Substitutions in an antibody Fv designed against RimM

The target was ribosome maturation factor RimM from Syntrophus aciditrophicus.

Target sequence: MKFFEIGEIVKSHGLKGRMKAKSYVENGEDLSSVHEAMIVKGKEEPRGYKVRKIVLHKTYFFLELETIDTVESADSLVGSTVLIPEDDRAALSGDEYYWRDLMGLQVVTEEGRFLGRIESIFPTGSNDVYVCAGGSREILLPAISDVILKIDLDKKEMVVRLLPGL

Starting Fv, numbered sequentially along each chain: VH: QVQLVQSGAEVKKPGASVKVSCKGSGYTFIGSTIHWVRQAPGQRLEWIGEIDTENGETKYNQKFKGRVTLTVDISASTAYMELSSLRSEDTAVYYCARQSKSSSENGRPIWGQGTLVTVSS VL: DVVMTQSPLSLPVTPGEPASISCRSSQSLWRYGEAPKLNWYLQKPGQSPQLLIYGMFLRASGVPDRFSGSGSGTDFTLKISRVEAEDVGVYYCMQFFQAPLTFGQGTKVEIK

In silico complex, binder last:
């Protein structure tokens, strides 16, 4: 599992182990979906924590980690890089989707014809492939803009364009 | 529901071969790696090898010295493990386990129920 | 091959008490930007192994929060904050940093 850098802890904040971190994430991103973090200081081995709370505020964020409950424990992490799982980073981009959120989506054509539902996803070297099943036949949909036209998680619907030969 | 169903228990004589099947259901088989693991009575788990369901690429534990062959039949959603030149020490429960290539599913492998292979004269 | 060494091999416990299981690898299982390639499994009597912890510290879906993983370098620990009767079985660490994938010897947890 890959992790991505989202900031660097610059100081403890308050008396209960809360920390202030310089943000590498753009202002306005919602970090509330972040539940795990990996903390790396210099070349030291990683430490993994459950995230209690993380709130982005302009150019920095506040971070509360399980087991980090004192000023002393928070201070020990100052200078560390904060990394989050790739899946949680994808939620931050606003136009990327967790694979679990795509599972079971209705697949329809531009004209609204039902093709099936997303039953699995697999990567290739260039793009993901969405496996659409439960219709007249199984269809392998490359996750590219020419094929995947719209994803609406509220309607649980994916609108696609079938390439010739599909 | 996603599950892996393995073939039934087998009794073999030394020198024979066994082929254990592992059928996936509840989804399409493509997009995963199938691992094979065994456990002799009272022993630790032991990794046999893995096969990529998309391209058929395999990795094997060298302990088996080419006695193992892993294959997939994508149309049947089934993986196979064949172990040849059986010895009494090959008596074990053989498991298949699916590791999804999806990042969101990486932490939740699905295991088959196990297949007891008994090698005795 | 990466050697995985668990201790203790047998761990009798009283329900409600904490438990701790160690695992050591013969080499580092970590590369920057990735979680350490270390999983913990529980095999309950008569069952297939089930994943508890992946990536050293990440709890698998549906696993109670009394289970936690930690580690540094080549030393890894599984902790159960309050053991319950259903936690009986054999616990294995496994590395998947390089082939062949290798397991620890197992730690049998049983009620006193």
């Amino acid at each position: 599992m890959k992790f991505f850098e989202i900031g660097e802890i610059v100081k403890s904040h308050g008396l209960k182990g809360r920390m202030k971190a310089k943000s590498y994430v753009e202002n306005g991103e919602d970090l509330s979906s972040v539940h795990e973090a990996m903390i790396v200081k210099g070349k030291e081995e990683p430490r993994g924590y459950k995230v209690r709370k993380i709130v982005l505020h302009k150019t920095y964020f506040f971070l509360e980690l399980e087991t980090i409950d004192t000023v002393e424990s928070a201070d020990s992490l100052v200078g560390s890089t904060v990394l989050i799982p790739e899946d949680d980073r994808a939620a931050l981009s606003g136009d990327e989707y967790y694979w679990r959120d795509l599972m079971g989506l209705q697949v329809v054509t531009e004209e609204g014809r039902f093709l099936g539902r997303i039953e699995s996803i697999f990567p290739t070297g260039s793009n993901d492939v969405y496996v659409c099943a439960g219709g007249s036949r199984e269809i392998l949909l490359p996750a590219i803009s020419d094929v995947i036209l719209k994803i609406d998680l509220d309607k649980k619907e994916m609108v696609v364009r079938l390439l010739p030969g599909l | 529901q996603v599950q892996l169903v393995q073939s039934g228990a087998e009794v073999k004589k030394p020198g024979a071969s066994v082929k254990v099947s592992c059928k996936g259901s509840g989804y399409t088989f493509i997009g995963s790696t199938i691992h094979w693991v065994r456990q002799a009575p009272g022993q630790r788990l032991e990794w046999i090898g893995e096969i990529d369901t998309e391209n058929g690429e395999t990795k094997y534990n060298q302990k088996f010295k080419g006695r193992v062959t892993l294959t997939v039949d994508i149309s049947a959603s089934t993986a196979y493990m064949e172990l040849s030149s059986l010895r009494s020490e090959d008596t074990a429960v053989y498991y298949c386990a699916r590791q999804s290539k999806s990042s969101s599913e990486n932490g939740r492998p699905i295991w088959g129920q196990g297949t007891l292979v008994t090698v005795s004269s | 091959d990466v050697v995985m060494t668990q201790s203790p091999l047998s761990l009798p416990v009283t329900p409600g008490e904490p438990a701790s299981i160690s695992c050591r690898s013969s080499q580092s299982l970590w590369r920057y930007g990735e979680a350490p390639k270390l999983n913990w499994y529980l095999q309950k009597p008569g069952q297939s192994p089930q994943l508890l912890i992946y990536g050293m510290f990440l709890r698998a879906s549906g696993v109670p929060d009394r289970f936690s993983g930690s580690g540094s370098g080549t030393d890894f620990t599984l902790k159960i904050s309050r053991v319950e009767a259903e936690d009986v079985g054999v616990y294995y660490c496994m590395q998947f940093f390089q082939a062949p994938l290798t397991f620890g010897q197992g730690t049998k947890v049983e009620i006193k």

All structures and changes in binding described here were computed, and none was measured.

The first variant carried phenylalanine in place of heavy-chain Pro109 and tyrosine in place of light-chain Glu34. Predicted affinity was higher, and it became the reference. In CDR-L1, Tyr34 lay against target Lys2 as glutamate had, while CDR-H3 position 109 made no lasting contact in either form. The Fv shifted, bringing heavy-chain Ser102 against target Leu92 and heavy-chain Ser103 into a backbone hydrogen bond with target Met1, so the benefit may have been indirect.

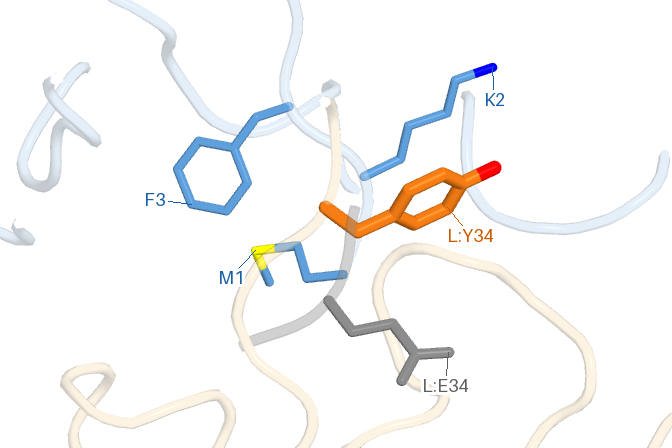
Tyrosine (orange) in place of light-chain Glu34 (gray), with target Met1, Lys2 and Phe3 (blue). These views use one predicted model apiece and draw its polar contacts as dashes; a bond that most other predictions lack is treated as absent in the text.

Arginine in place of heavy-chain Thr28, with tryptophan in place of light-chain Gly33, was predicted to be deleterious. Trp33 kept glycine's backbone hydrogen bond to target Phe3 and added contacts with target Lys2 and Glu5, while Arg28 found no steady partner. The pose moved and heavy-chain Ser102 left target Leu92, but these contacts did not clearly explain the result.

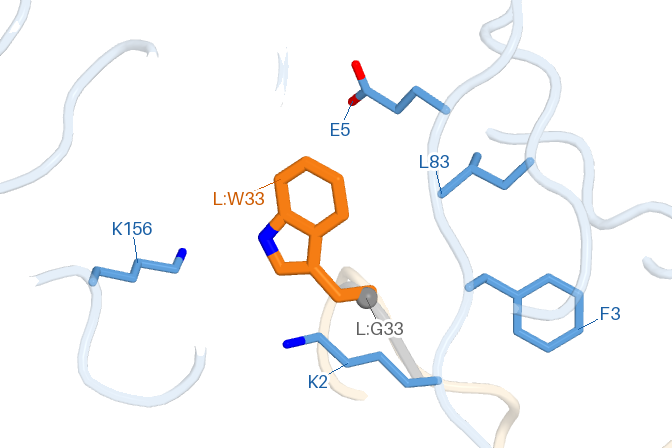
Tryptophan in place of light-chain Gly33, with target Lys2, Phe3 and Glu5.

A variant with proline in place of both heavy-chain Thr53 and light-chain Gly33 was predicted to bind better and became the reference. Pro33 preserved the backbone bond to target Phe3 and rested against target Lys2, and light-chain Phe57 regained contact with target Met38. Position 53, in CDR-H2, stayed outside the interface. Proline restricts the backbone and may have held CDR-L1 in a suitable shape, although the two substitutions were not separated.

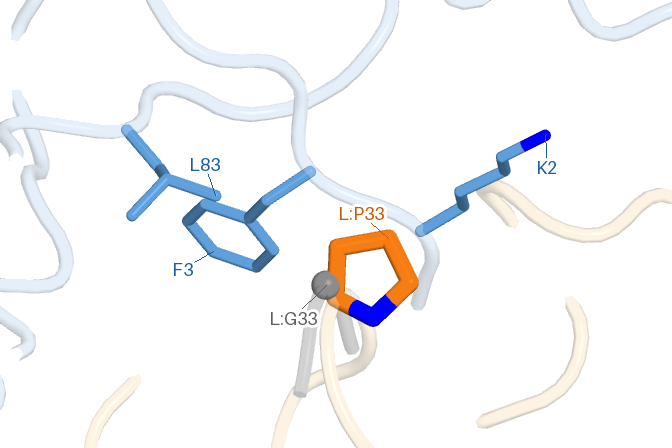
Proline in place of light-chain Gly33, with target Lys2, Phe3 and Leu83.

With glycine in place of light-chain Pro33 and glutamate in place of light-chain Gln98, predicted affinity was much lower. Glycine retained the bond to target Phe3 but lost the packing on target Lys2. Neither residue at CDR-L3 position 98 engaged the target. This was consistent with a benefit from proline, though the added charge could also have mattered.

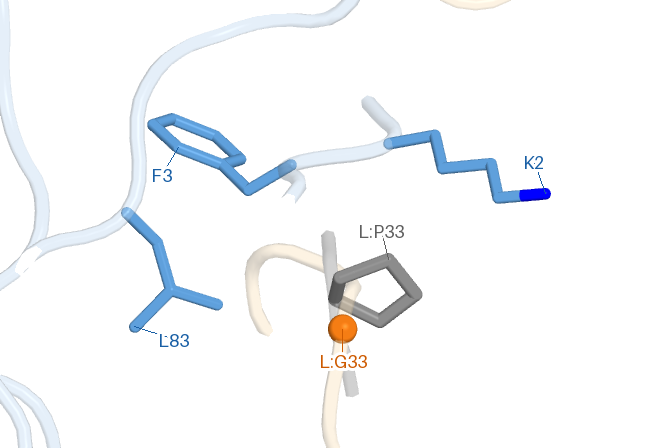
Glycine in place of light-chain Pro33, with target Lys2, Phe3 and Leu83.

Three light-chain substitutions, phenylalanine in place of Tyr34, leucine in place of Ala35 and valine in place of Leu58, were together predicted to be severely damaging. The original residues had gathered around target Met1, Lys2 and Phe3, with Ala35 hydrogen-bonded to the backbone of target Met1. The variant could not be placed reliably, leaving the cause unresolved.

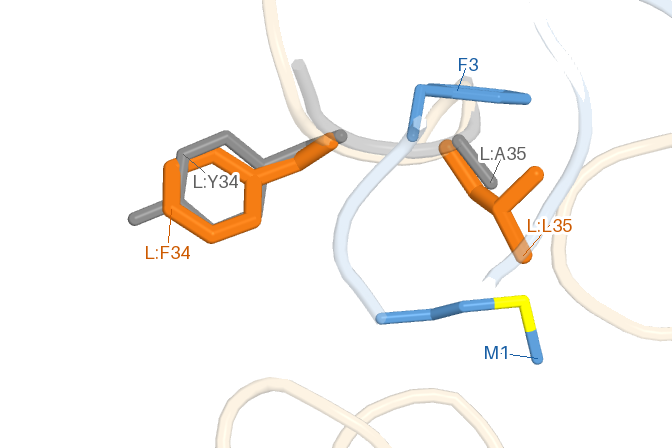
Phenylalanine and leucine in place of light-chain Tyr34 and Ala35, with target Met1 and Phe3.

Arginine in place of each of heavy-chain Ser103, Ser104 and Asn106 was predicted to destabilize the complex. In CDR-H3, Ser103 had hydrogen-bonded to target Glu86 and the backbone of target Met1 and Lys2, and Asn106 had also bonded to that methionine. Arg103 formed a salt bridge with target Glu86 but approached the positively charged target Lys2, and position 104 remained peripheral. The bonds to the target backbone disappeared, a loss that probably outweighed the new ion pair.

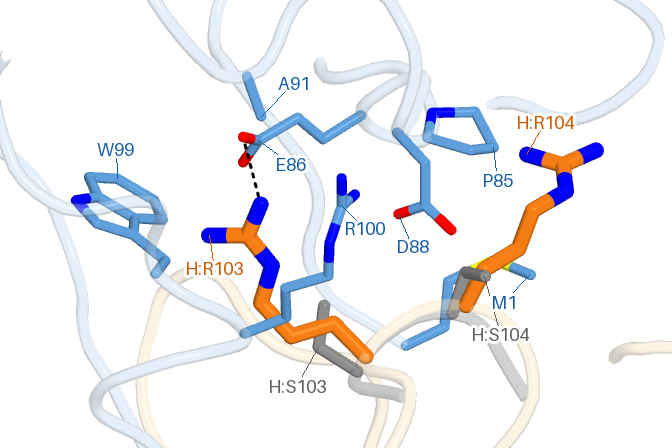
Arginine in place of heavy-chain Ser103 and Ser104, with target Met1, Glu86 and Asp88.

The next variant had leucine in place of Arg31, glycine in place of Pro33 and threonine in place of Arg59, all light-chain positions. It was predicted to bind far worse. Arg31 had lacked a steady partner, Pro33 had met target Lys2 and Phe3, and Arg59 had sat near target Lys50. Any relief of that charge repulsion was apparently insufficient, and no dependable pose emerged.

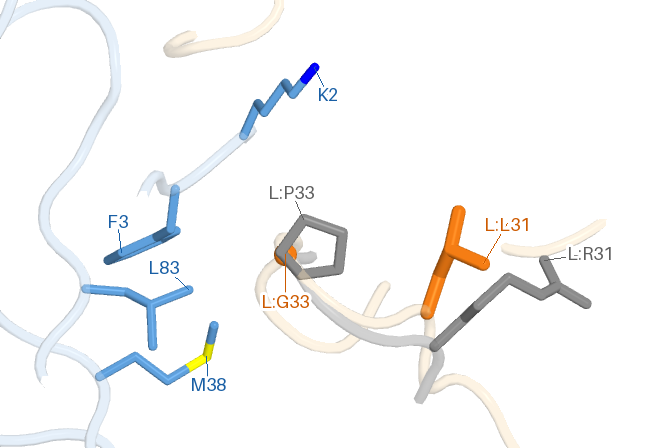
Leucine and glycine in place of light-chain Arg31 and Pro33, with target Lys2, Phe3, Met38 and Leu83.

Predicted affinity was also much lower with phenylalanine in place of both heavy-chain Asn106 and light-chain Ala35. Phe35 kept alanine's backbone bond and touched more of the target, including Lys2 and Pro85. However, the Fv shifted, Phe106 lost the bond to target Met1, and heavy-chain Ser103 lost its bond to target Lys2. The added bulk may have displaced CDR-H3 from the target's N-terminus.

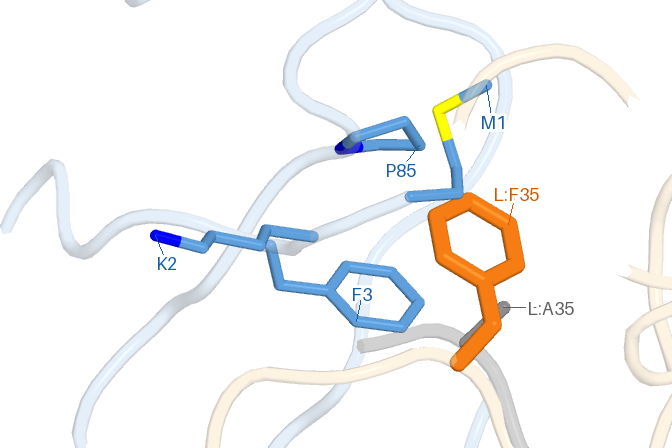
Phenylalanine in place of light-chain Ala35, with target Met1, Lys2, Phe3 and Pro85.

Leucine in place of heavy-chain Thr28, combined with aspartate in place of light-chain Pro33, was predicted to be strongly deleterious. Leu28 lost only marginal contacts. Asp33 kept the bond to target Phe3 but gave up packing on target Lys2 and lay near target Glu5, while light-chain Tyr32 parted from target Leu83. Repulsion between the two acids and a looser loop were plausible causes.

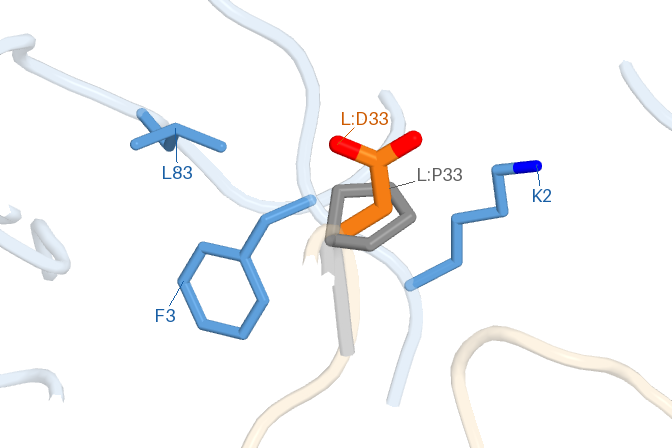
Aspartate in place of light-chain Pro33, with target Lys2, Phe3 and Leu83.

Phenylalanine in place of heavy-chain Gly107, isoleucine in place of light-chain Trp30 and leucine in place of light-chain Ala35 were jointly predicted to destabilize the complex greatly. The broad Trp30 ring had covered target Val40, Glu45 and Pro46, while the two small residues had bordered target Met1. Lost packing or crowding could have contributed, but the modelled pose was too uncertain to tell.

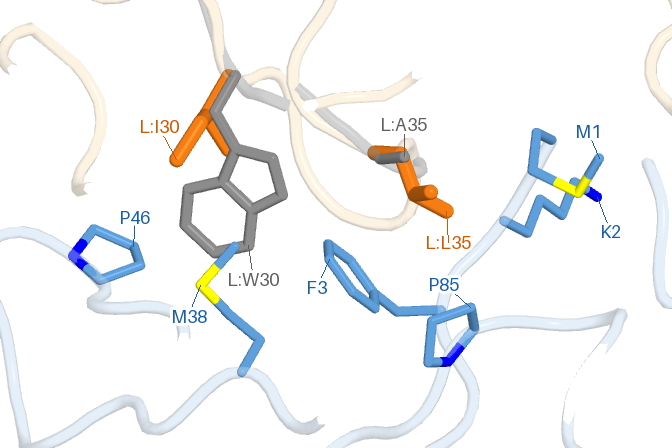
Isoleucine and leucine in place of light-chain Trp30 and Ala35, with target Met1, Phe3, Met38 and Pro46.

A variant with asparagine in place of heavy-chain Thr28 and tryptophan in place of light-chain Leu58 had lower predicted affinity. Asn28 made no persistent contact. In CDR-L2, Trp58 kept leucine's contacts with target Met1, Phe3 and Glu36, hydrogen-bonded to that glutamate and reached target Pro85. Yet the pose changed and heavy-chain Ser103 and Asn106 lost hydrogen bonds, suggesting that the local gains came at the expense of CDR-H3.

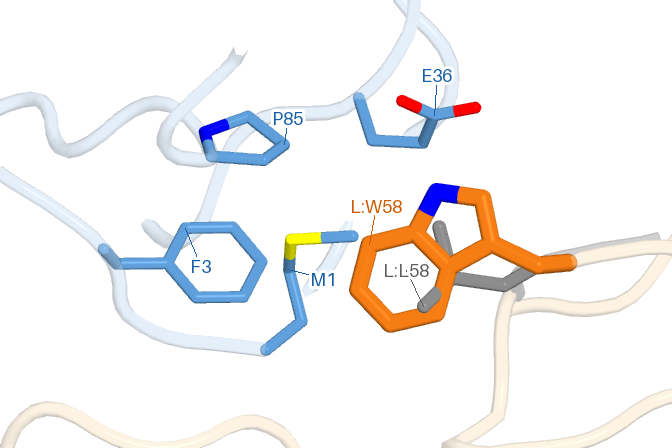
Tryptophan in place of light-chain Leu58, with target Met1, Phe3, Glu36 and Pro85.

Isoleucine in place of heavy-chain Tyr27, glutamate in place of heavy-chain Ser103 and tyrosine in place of light-chain Leu58 were predicted to be highly damaging in combination. Position 27 lost a glancing contact with target Trp99, and Tyr58 exchanged target Phe3 for Pro85. Glu103 made none of serine's hydrogen bonds, perhaps because an acid was poorly suited beside target Glu86. Light-chain Tyr32 and Pro36 also lost packing as the Fv moved.

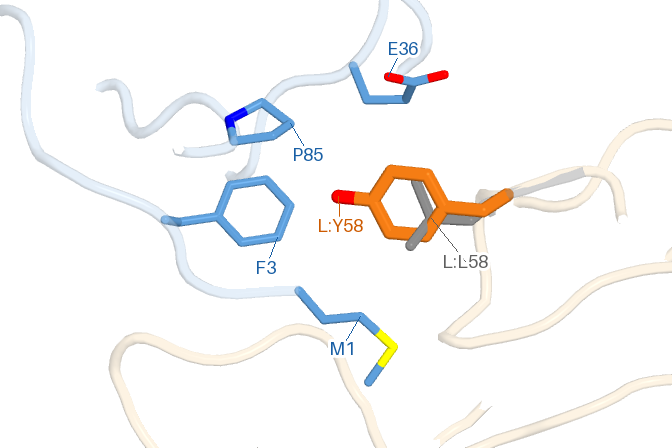
Tyrosine in place of light-chain Leu58, with target Met1, Phe3, Glu36 and Pro85.

Valine in place of heavy-chain Ile30, serine in place of heavy-chain Gly107 and lysine in place of light-chain Arg31 were predicted to be advantageous together, giving a new reference. Whereas glycine had only grazed target Met1, Ser107 hydrogen-bonded to its backbone. Val30 lost a faint contact with target Ser126, position 31 remained unengaged, and light-chain Trp30 reached target Glu44 in the shifted pose. The new bond was a plausible contributor, though it was not tested alone.

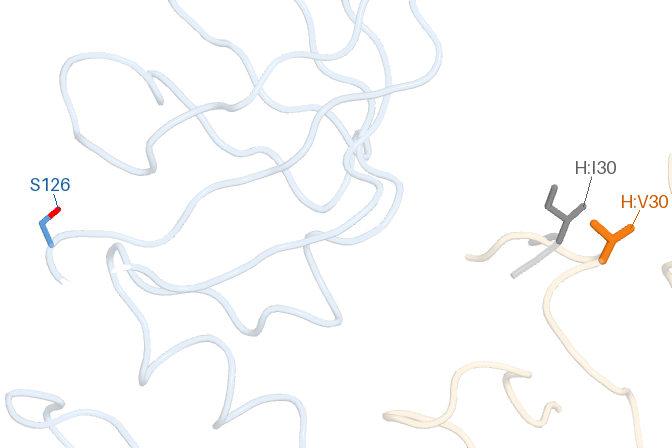
Valine in place of heavy-chain Ile30, with target Ser126.

Tyrosine in place of light-chain Met56, with tryptophan in place of light-chain Phe57, was predicted to be roughly neutral, and the reference was retained. Tyr56 hydrogen-bonded to the backbone of target Pro46 and Gly48, which methionine had only brushed. Trp57 kept most of phenylalanine's packing and bonded to target Glu36. Light-chain Leu58, however, lost contact with target Met1 and Phe3, possibly offsetting these gains.

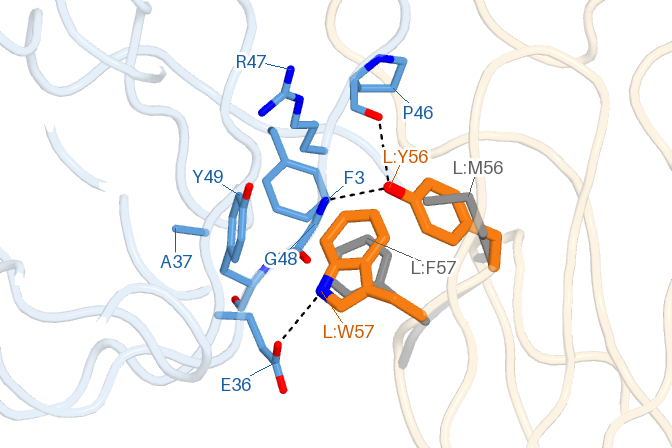
Tyrosine and tryptophan in place of light-chain Met56 and Phe57, with target Phe3, Glu36, Pro46 and Gly48.

The best design therefore carried heavy-chain Val30, Pro53, Ser107 and Phe109 with light-chain Lys31, Pro33 and Tyr34. Its predicted affinity was much higher than that of the starting Fv, and its interface was modelled with moderate confidence.

Final sequence: VH: QVQLVQSGAEVKKPGASVKVSCKGSGYTFVGSTIHWVRQAPGQRLEWIGEIDPENGETKYNQKFKGRVTLTVDISASTAYMELSSLRSEDTAVYYCARQSKSSSENSRFIWGQGTLVTVSS VL: DVVMTQSPLSLPVTPGEPASISCRSSQSLWKYPYAPKLNWYLQKPGQSPQLLIYGMFLRASGVPDRFSGSGSGTDFTLKISRVEAEDVGVYYCMQFFQAPLTFGQGTKVEIK

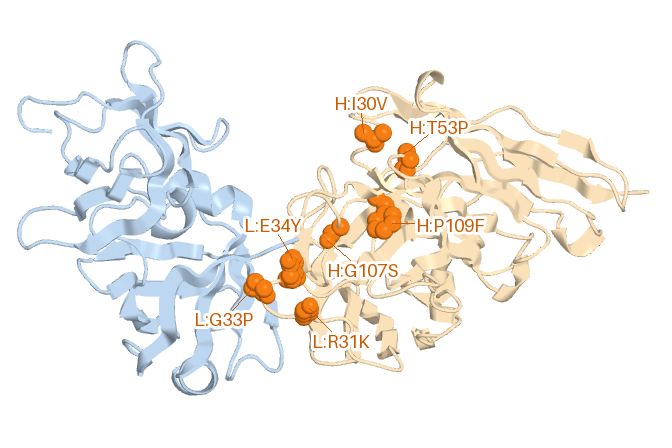
The final complex, with the target in pale blue, the Fv in pale orange and the substituted side chains as orange spheres.

Overall, the predictions favored a binder that held target Met1, Lys2 and Phe3 through hydrogen bonds to their backbone. These came from small polar residues at heavy-chain positions 103, 106 and 107, and from a rigid proline and a compact alanine at light-chain positions 33 and 35. Light-chain aromatics supplied much of the packing: Trp30 and Tyr32 around target Val40, Tyr34 on target Lys2, and Phe57 on target Phe3 and Met38. Larger aromatics were tolerated at light-chain positions 56 and 57, while leucine remained preferred at 58.

The predictions disfavored variants with charged residues at heavy-chain 103, bulky ones at heavy-chain 106 or light-chain 35 and 58, or glycine, aspartate or tryptophan at light-chain 33. Because substitutions always came in groups, these preferences were inferences. Added contacts from a larger side chain did not raise predicted affinity when hydrogen bonds to the target's N-terminus were lost.